The target is an RNase H family protein from Fervidobacteriaceae, or possibly one domain of such a protein. The site combines an exposed strand, neighboring loops and helical surfaces, and the binder is a 70-residue miniprotein. All structures and binding outcomes here come from computation, not measurement.

Target sequence: MKIYVDGSYNESLNLAGYAFAVVENEEIKFAQKEAMILRNGNSVTAELIGVIKALEYCQNQGIQEVTIIHDYNEIPMFAFSYRKTKNPSINSYVRKLREMRETIKVSFLKVKAHTDDRFNNYVDELSRKSIEEFLERLLKNKNNSKHSLENR

Starting binder: MKKKYIKVFEKAVKELNNSPDPEKDRDRILKKYSKKLDSESQKRALKILLEQIVKSGGGEKQYTIEEVLQ

Predicted structure:
């Protein structure tokens, strides 16, 4: 099973976004995106969060072996390194990644340069869109939702 | 294609991130930049954004949109 992962970071707004896509037989079988407020992050941090979310999906589905397809050399370095960083939130994610690797056989494959991979492009776009949707939802009042009967 | 209100948000967040005491400066920054926004929804969004950035501390926590809007 292959899962493509990408992350985006808007430093100006302190917004991180990730996406992952489960690919089987050259088809996207499942995809997920999410954005969050995260200070002192970058695109590598966002992608690391995306890897953790992809592995949580694997756990929920009973998937015991996966290949994570990614853009940054830092991702496998975090997965196999025992080093701590100066950023406490990164260290927390790395600890969780190592714990999840105890129950899932995880392989990492870096996206090939100059291949214009359509699945990598897809998750890149999704990760950026997650940040845009965060802003759109932040502007909306949940009490003013046009689909809410009670304006909760 | 950056919207005007996003540029206001960016300036506010930058000033907050450069503050030596974001908890102390948050309300001042919010007041300063809310004057540059055209709508109440934009002002509420900026308020929520700055409040949640302060709550995240030095990067110890992240907040999803669902957590922010609860």
């Amino acid at each position: 099973m292959k899962i493509y992962v990408d992350g985006s970071y808007n430093e100006s707004l302190n917004l991180a976004g990730y996406a992952f896509a489960v690919v089987e037989n050259e088809e996207i079988k499942f995809a997920q995106k999410e954005a969050m407020i995260l200070r002192n992050g970058n695109s590598v941090t966002a992608e690391l969060i995306g890897v953790i979310k992809a592995l949580e999906y694997c756990q929920n589905q009973g998937i015991q072996e996966v290949t994570i397809i990614h853009d940054y050399n830092e991702i496998p370095m975090f997965a196999f390194s025992y080093r701590k960083t100066k950023n406490p939130s990164i260290n927390s994610y790395v600890r969780k990644l190592r714990e999840m690797r105890e129950t899932i056989k995880v392989s990492f494959l870096k996206v090939k340069a100059h291949t214009d991979d359509r699945f990598n492009n897809y998750v890149d776009e999704l990760s950026r869109k997650s940040i845009e949707e965060f802003l759109e939802r932040l502007l909306k009042n949940k009490n003013n939702s046009k689909h809410s009967l009670e304006n909760r | 294609m950056k919207k005007k209100y996003i540029k206001v948000f960016e300036k506010a967040v930058k000033e907050l991130n450069n503050s030596p005491d974001p908890e102390k400066d948050r309300d001042r920054i919010l007041k300063k930049y809310s004057k540059k926004l055209d709508s109440e929804s934009q002002k509420r969004a900026l308020k929520i954004l700055l409040e949640q950035i302060v709550k995240s501390g030095g990067g110890e926590k992240q907040y999803t949109i669902e957590e922010v809007l609860q």

At the start, the binder's first helix lies against target Ser12, Leu13 and Asn14, and its third against Ile37, Leu138 and Leu139. A glycine-rich loop follows the target's strand into the fourth helix, which meets Phe134 and Arg137. Each variant is compared with the running best, initially this design.

What does arginine in place of Thr64 do in the binder's loop? Predicted affinity is lower. Threonine rests against target Glu34, and arginine keeps that contact and adds a salt bridge. However, binder Gly59 loses its hydrogen bond to target Ser89, and binder Gln62 leaves target Leu38. An exposed charge pair may be too little compensation for a disturbed loop.

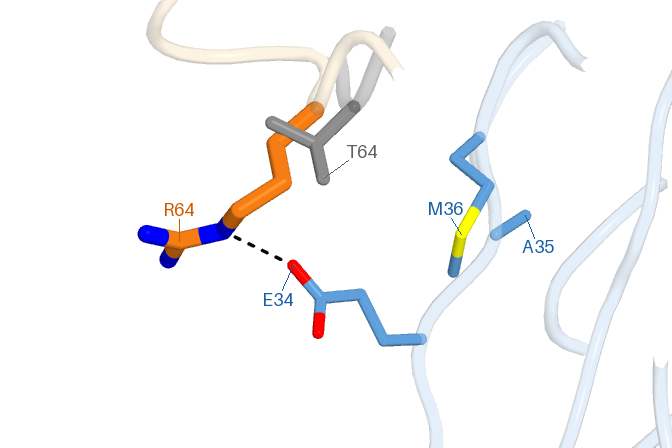
Arginine in place of Thr64 near target Glu34, Ala35 and Met36, with the old side chain gray, the new one orange and target residues blue. Only one of the repeated predictions is pictured each time, with dashes for its possible hydrogen bonds; some don't hold up in repeat predictions, and the text doesn't count them.

How does leucine in place of Phe9 fare in the first helix? It is computed to be unfavorable. Both side chains only graze target Leu13, and binder Arg44 even gains contact with target Lys142, so the contacts do not explain the result.

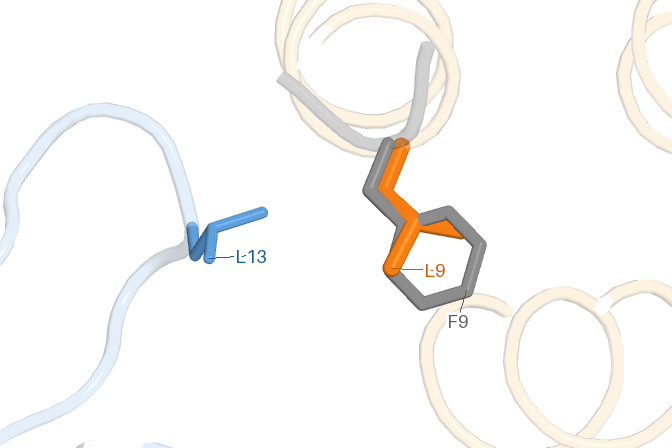
Leucine in place of Phe9, beside target Leu13.

What about histidine in place of Glu10, next door? The calculation disfavors it. Glutamate lies against target Ser12 and Leu13, whereas histidine reaches only Ser12. Binder Phe9 now meets Leu13, but apparently does not make up the difference.

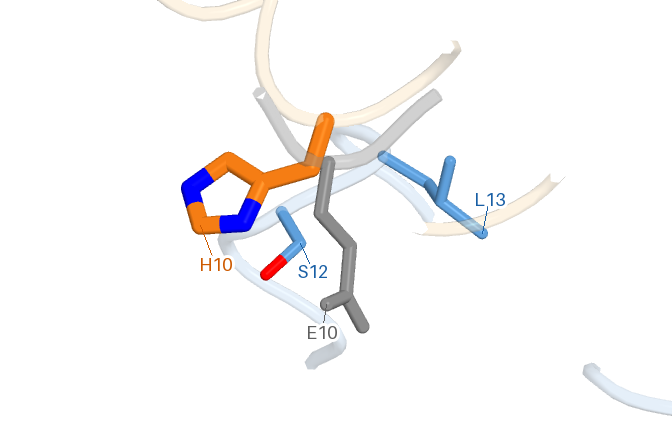
Histidine in place of Glu10, with target Ser12 and Leu13.

In the third helix, what comes of isoleucine in place of Ala45? It is predicted to be severely damaging. Alanine sits against target Leu138 and Leu139, and with isoleucine the binder has no reliable placement. A greasy side chain suits leucines in principle, but there may be room for little more than a methyl group.

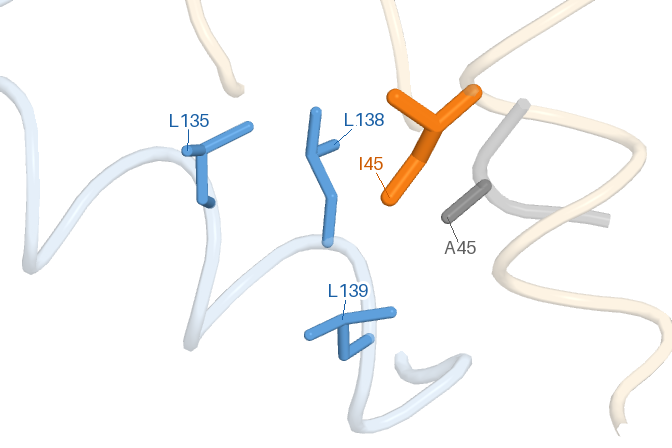
Isoleucine in place of Ala45, with target Leu135, Leu138 and Leu139.

And leucine in place of Ala45, together with threonine in place of Val68? Predicted affinity is far lower, and the bound position is again uncertain. Val68, in the fourth helix, lightly brushes target Ile37, Phe134 and Leu138, a nonpolar setting for threonine's hydroxyl. Crowding at position 45 would fit the previous variant, though the two effects cannot be separated.

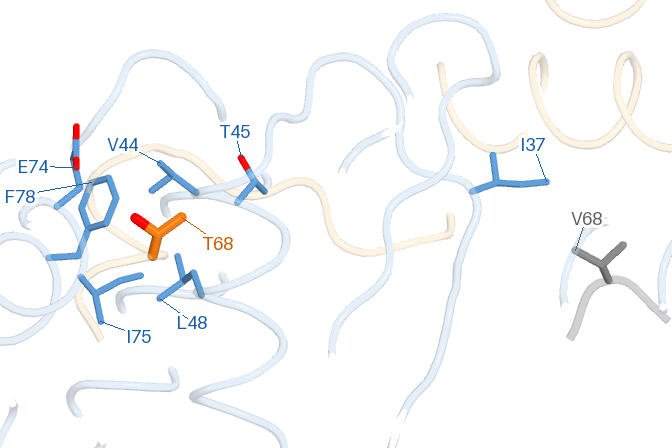
Threonine in place of Val68, laid onto the earlier design's pose, with target residues including Ile37, Val44, Thr45 and Leu48.

What happens with leucine in place of Glu10 and phenylalanine in place of Gly57? The pair is strongly disfavored by the calculation, which finds no convincing complex. Glu10 normally meets target Ser12 and Leu13, while the backbone of Gly57 hydrogen-bonds to target Arg39. The loop may need glycine's freedom to bend, but either substitution could be responsible.

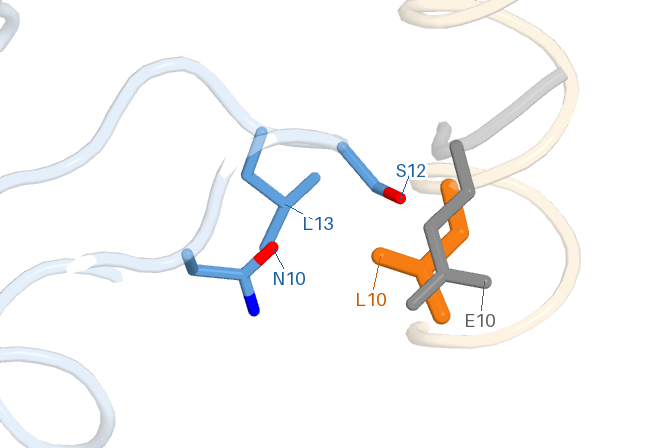
Leucine in place of Glu10, with target Asn10, Ser12 and Leu13.

How does the binder respond to tryptophan in place of Ile48 and leucine in place of Glu60? This variant is computed to be highly unfavorable, with no dependable binding arrangement. Ile48 rests on target Leu138, and Glu60, in the loop, skims target Ser89. The large indole ring might crowd the third helix off the target, although it is not tested alone.

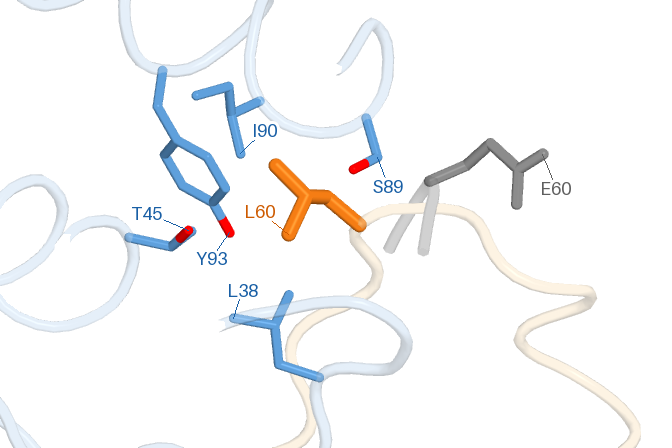
Leucine in place of Glu60, with target Leu38, Thr45, Ser89, Ile90 and Tyr93.

What is the effect of phenylalanine in place of Val13 in the binder's first helix? Predicted affinity is much lower. Valine touches target Ser12 and Leu13, but the ring keeps only Leu13. Target Asn14 loses its hydrogen bond with binder Asn17 and its contact with binder Ile53, and binder Ala45 parts from target Leu139. Despite new contacts at target Leu138 and Lys142, the extra bulk seems to unseat the helices.

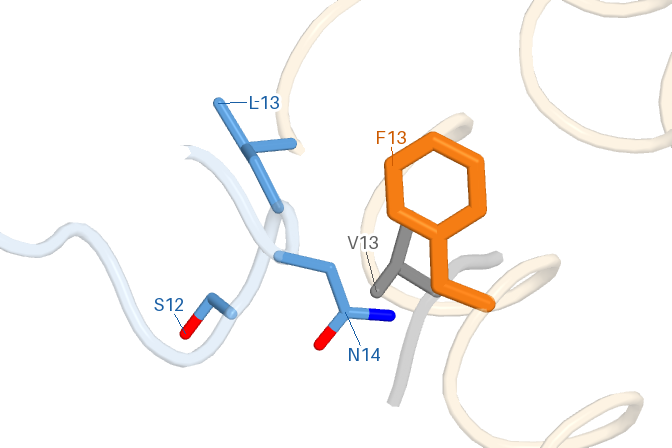
Phenylalanine in place of Val13, with target Ser12, Leu13 and Asn14.

Back in the loop, what follows from alanine in place of Gly59 and methionine in place of Glu60? Together they are predicted to be damaging. Methionine reaches target Leu38, Asn40 and Ser89, far more than glutamate does, but position 59 loses its backbone hydrogen bond to Ser89. Binder Ile53 and Gln62 also give up target Asn14 and Leu38, respectively. Loop shape may matter more than the added nonpolar surface.

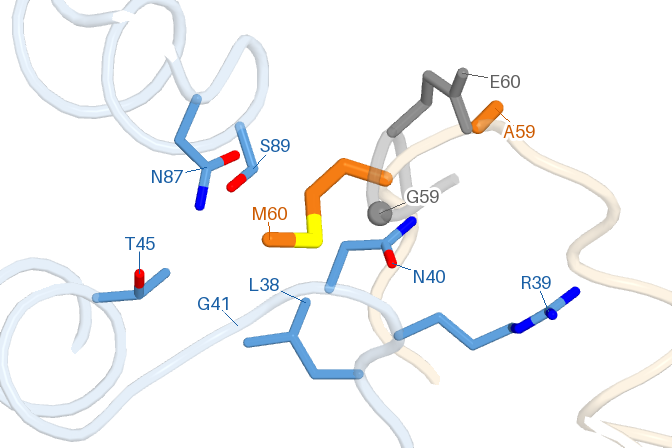
Methionine in place of Glu60 and alanine in place of Gly59, with target residues including Leu38, Asn40 and Ser89.

Where does phenylalanine in place of Leu69 leave the design? The calculation disfavors this variant. The ring settles on target Arg137 and Leu138, which leucine only brushes, but the binder shifts. Its Glu66 loses a salt bridge to Arg137, its Ile65 leaves Leu138, and its Gln62 leaves target Leu38. The local gain appears to cost the neighbors their fit.

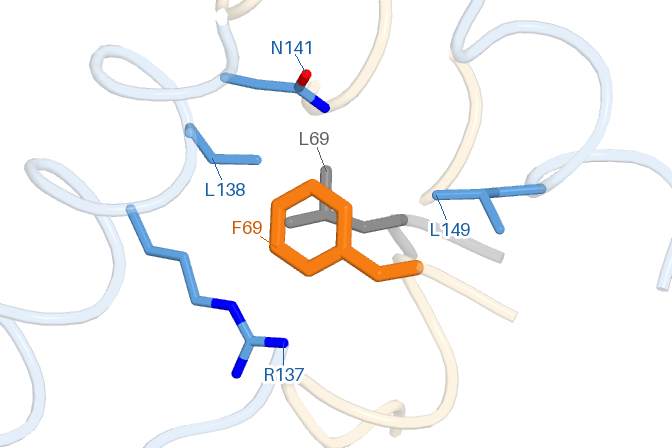
Phenylalanine in place of Leu69, with target Arg137, Leu138, Asn141 and Leu149.

How about asparagine in place of Ala45? It is computed to be very unfavorable, and no trustworthy docking emerges. An amide is a poor partner for target Leu138 and Leu139. Since the nonpolar replacements fare badly too, size is the likeliest shared cause.

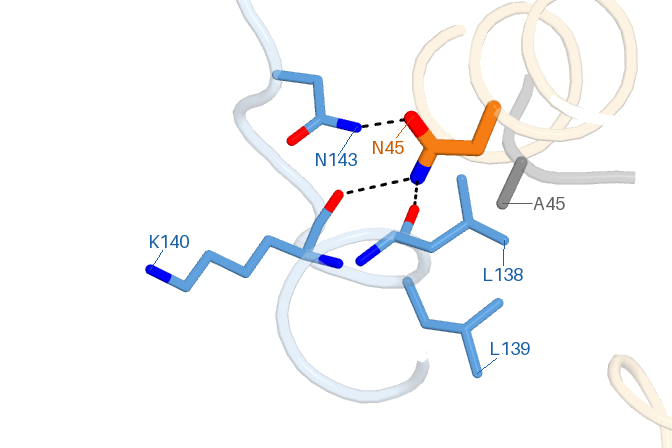
Asparagine in place of Ala45, with target Leu138, Leu139, Lys140 and Asn143.

What do lysine in place of Glu10 and glutamate in place of Tyr63 bring? Predicted affinity is lower. Lysine still meets target Ser12 and Leu13, and position 63 keeps its backbone-to-backbone hydrogen bond with target Ile37. These unchanged contacts offer no explanation.

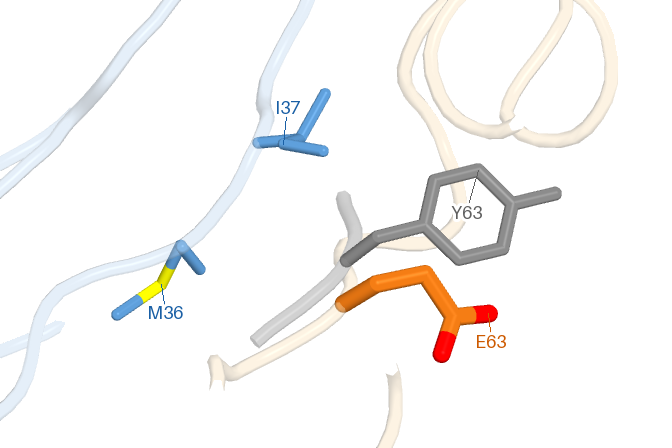
Glutamate in place of Tyr63, with target Met36 and Ile37.

And tyrosine in place of Glu10, with lysine in place of Gln42? The pair is predicted to be tolerated, with no real gain, so the starting design remains the running best. Tyrosine keeps target Ser12 and Leu13, and lysine, in the third helix, keeps target Leu139. Binder Ile6 and Phe9 gain contact with Leu13, perhaps offsetting the lost bond between binder Gly59 and target Ser89.

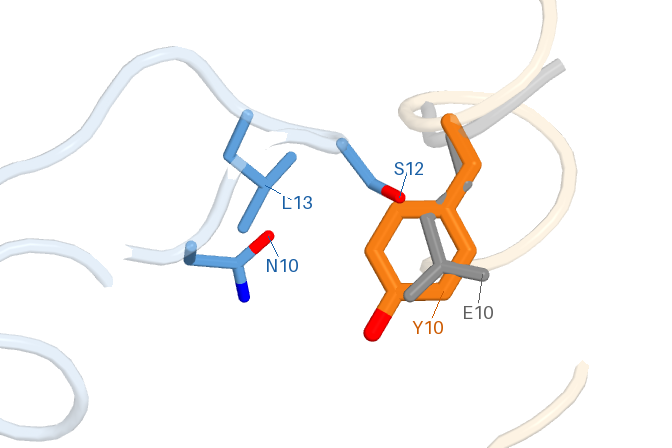
Tyrosine in place of Glu10, with target Asn10, Ser12 and Leu13.

What does glycine in place of Gln62 do to the loop? It is predicted to be advantageous, and this variant becomes the running best. Glutamine lies against target Met36, Leu38 and Tyr93 and hydrogen-bonds to Tyr93, whereas glycine only skims Met36, Ile37 and Leu38. The contacts alone do not explain the gain, but glycine may let the loop follow the target's strand with less strain.

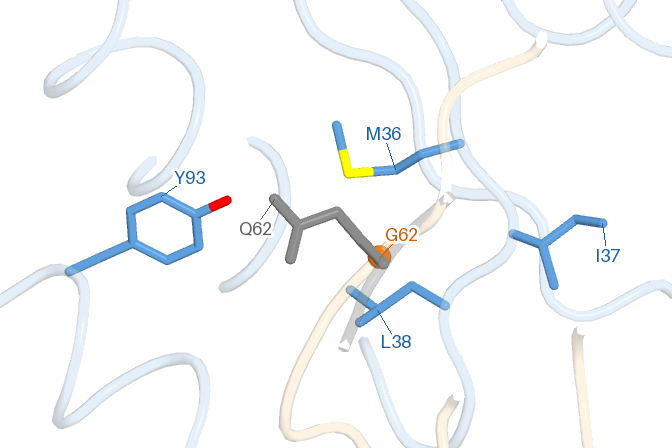
Glycine in place of Gln62, with target Met36, Ile37, Leu38 and Tyr93.

With Gly62 carried forward, how do phenylalanine in place of Gln52 and proline in place of Ile65 fare? Predicted affinity is higher, and both join the running best. Phenylalanine takes over glutamine's contact with target Ile37, a better chemical match. Proline keeps target Phe134 and Arg137 but not Leu138, and may steady the start of the fourth helix. Binder Ser56, Val68 and Leu69 gain contacts with target Arg39, Phe134 and Arg137, respectively. The credit cannot be divided between the two substitutions.

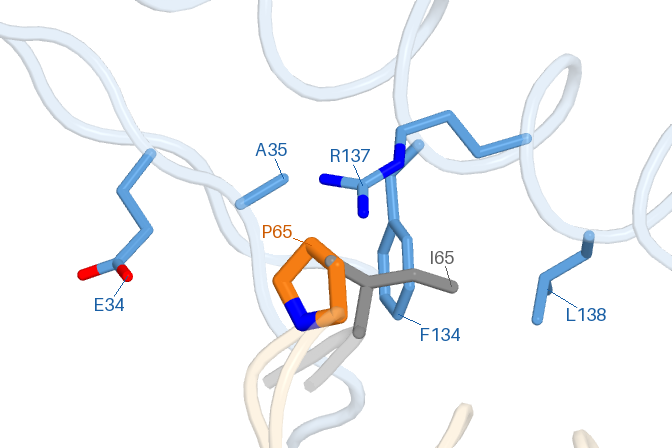
Proline in place of Ile65, with target Glu34, Ala35, Phe134, Arg137 and Leu138.

What changes with isoleucine in place of Leu16 in the first helix? The substitution is computed to be about neutral and is not kept. Both side chains sit at the fringe, just reaching target Arg39. Binder Asn17 gains a backbone hydrogen bond with Arg39, while binder Gln42 loses target Leu139.

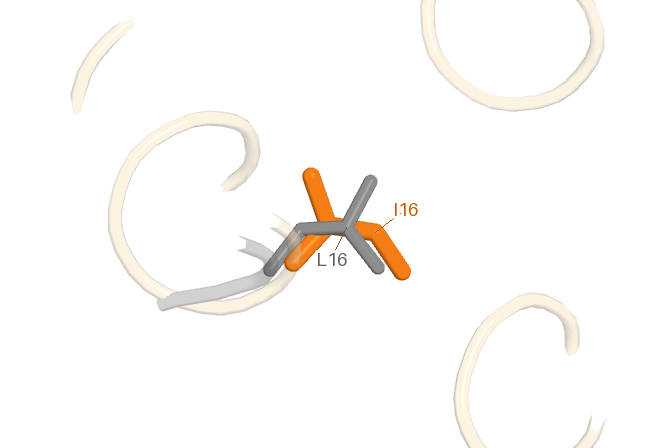
Isoleucine in place of Leu16, with no target residue close enough to be drawn.

The best design overall thus carries Phe52, Gly62 and Pro65. Its predicted affinity is far higher than the starting design's, and its interface is modelled with confidence, including a hydrogen bond from the backbone of Gly62 to target Tyr93.

Final binder: MKKKYIKVFEKAVKELNNSPDPEKDRDRILKKYSKKLDSESQKRALKILLEFIVKSGGGEKGYTPEEVLQ

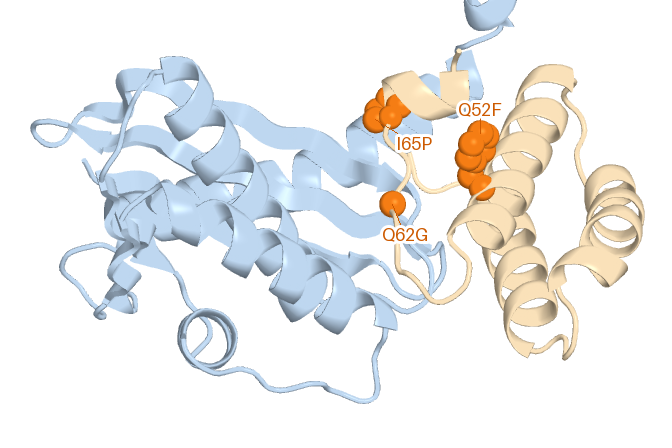
The whole final complex, with the target pale blue, the binder pale orange and side chains that differ from the start as orange spheres.

For this target, the predictions favor a close nonpolar fit. Target Leu138 and Leu139 are best met by a tiny alanine at binder position 45, with Ile48 alongside. Target Ile37 is covered by binder Leu49, Phe52 and Ile53, and target Phe134 and Arg137 by binder Pro65, Val68 and Leu69, with Phe52 and Pro65 supported only as a pair. In the first helix, compact Val13 suits target Leu13, while Asn17 hydrogen-bonds to target Asn14 and Arg39.

The predictions also favor a loop that binds through its backbone, with binder glycines 57, 58, 59 and 62 bonding to target Arg39, Asn40, Ser89 and Tyr93, and binder Tyr63 pairing with target Ile37. They argue against enlarging Ala45, placing phenylalanine at binder position 13 or 69, and adding a salt bridge or nonpolar patch at the expense of the surrounding fit.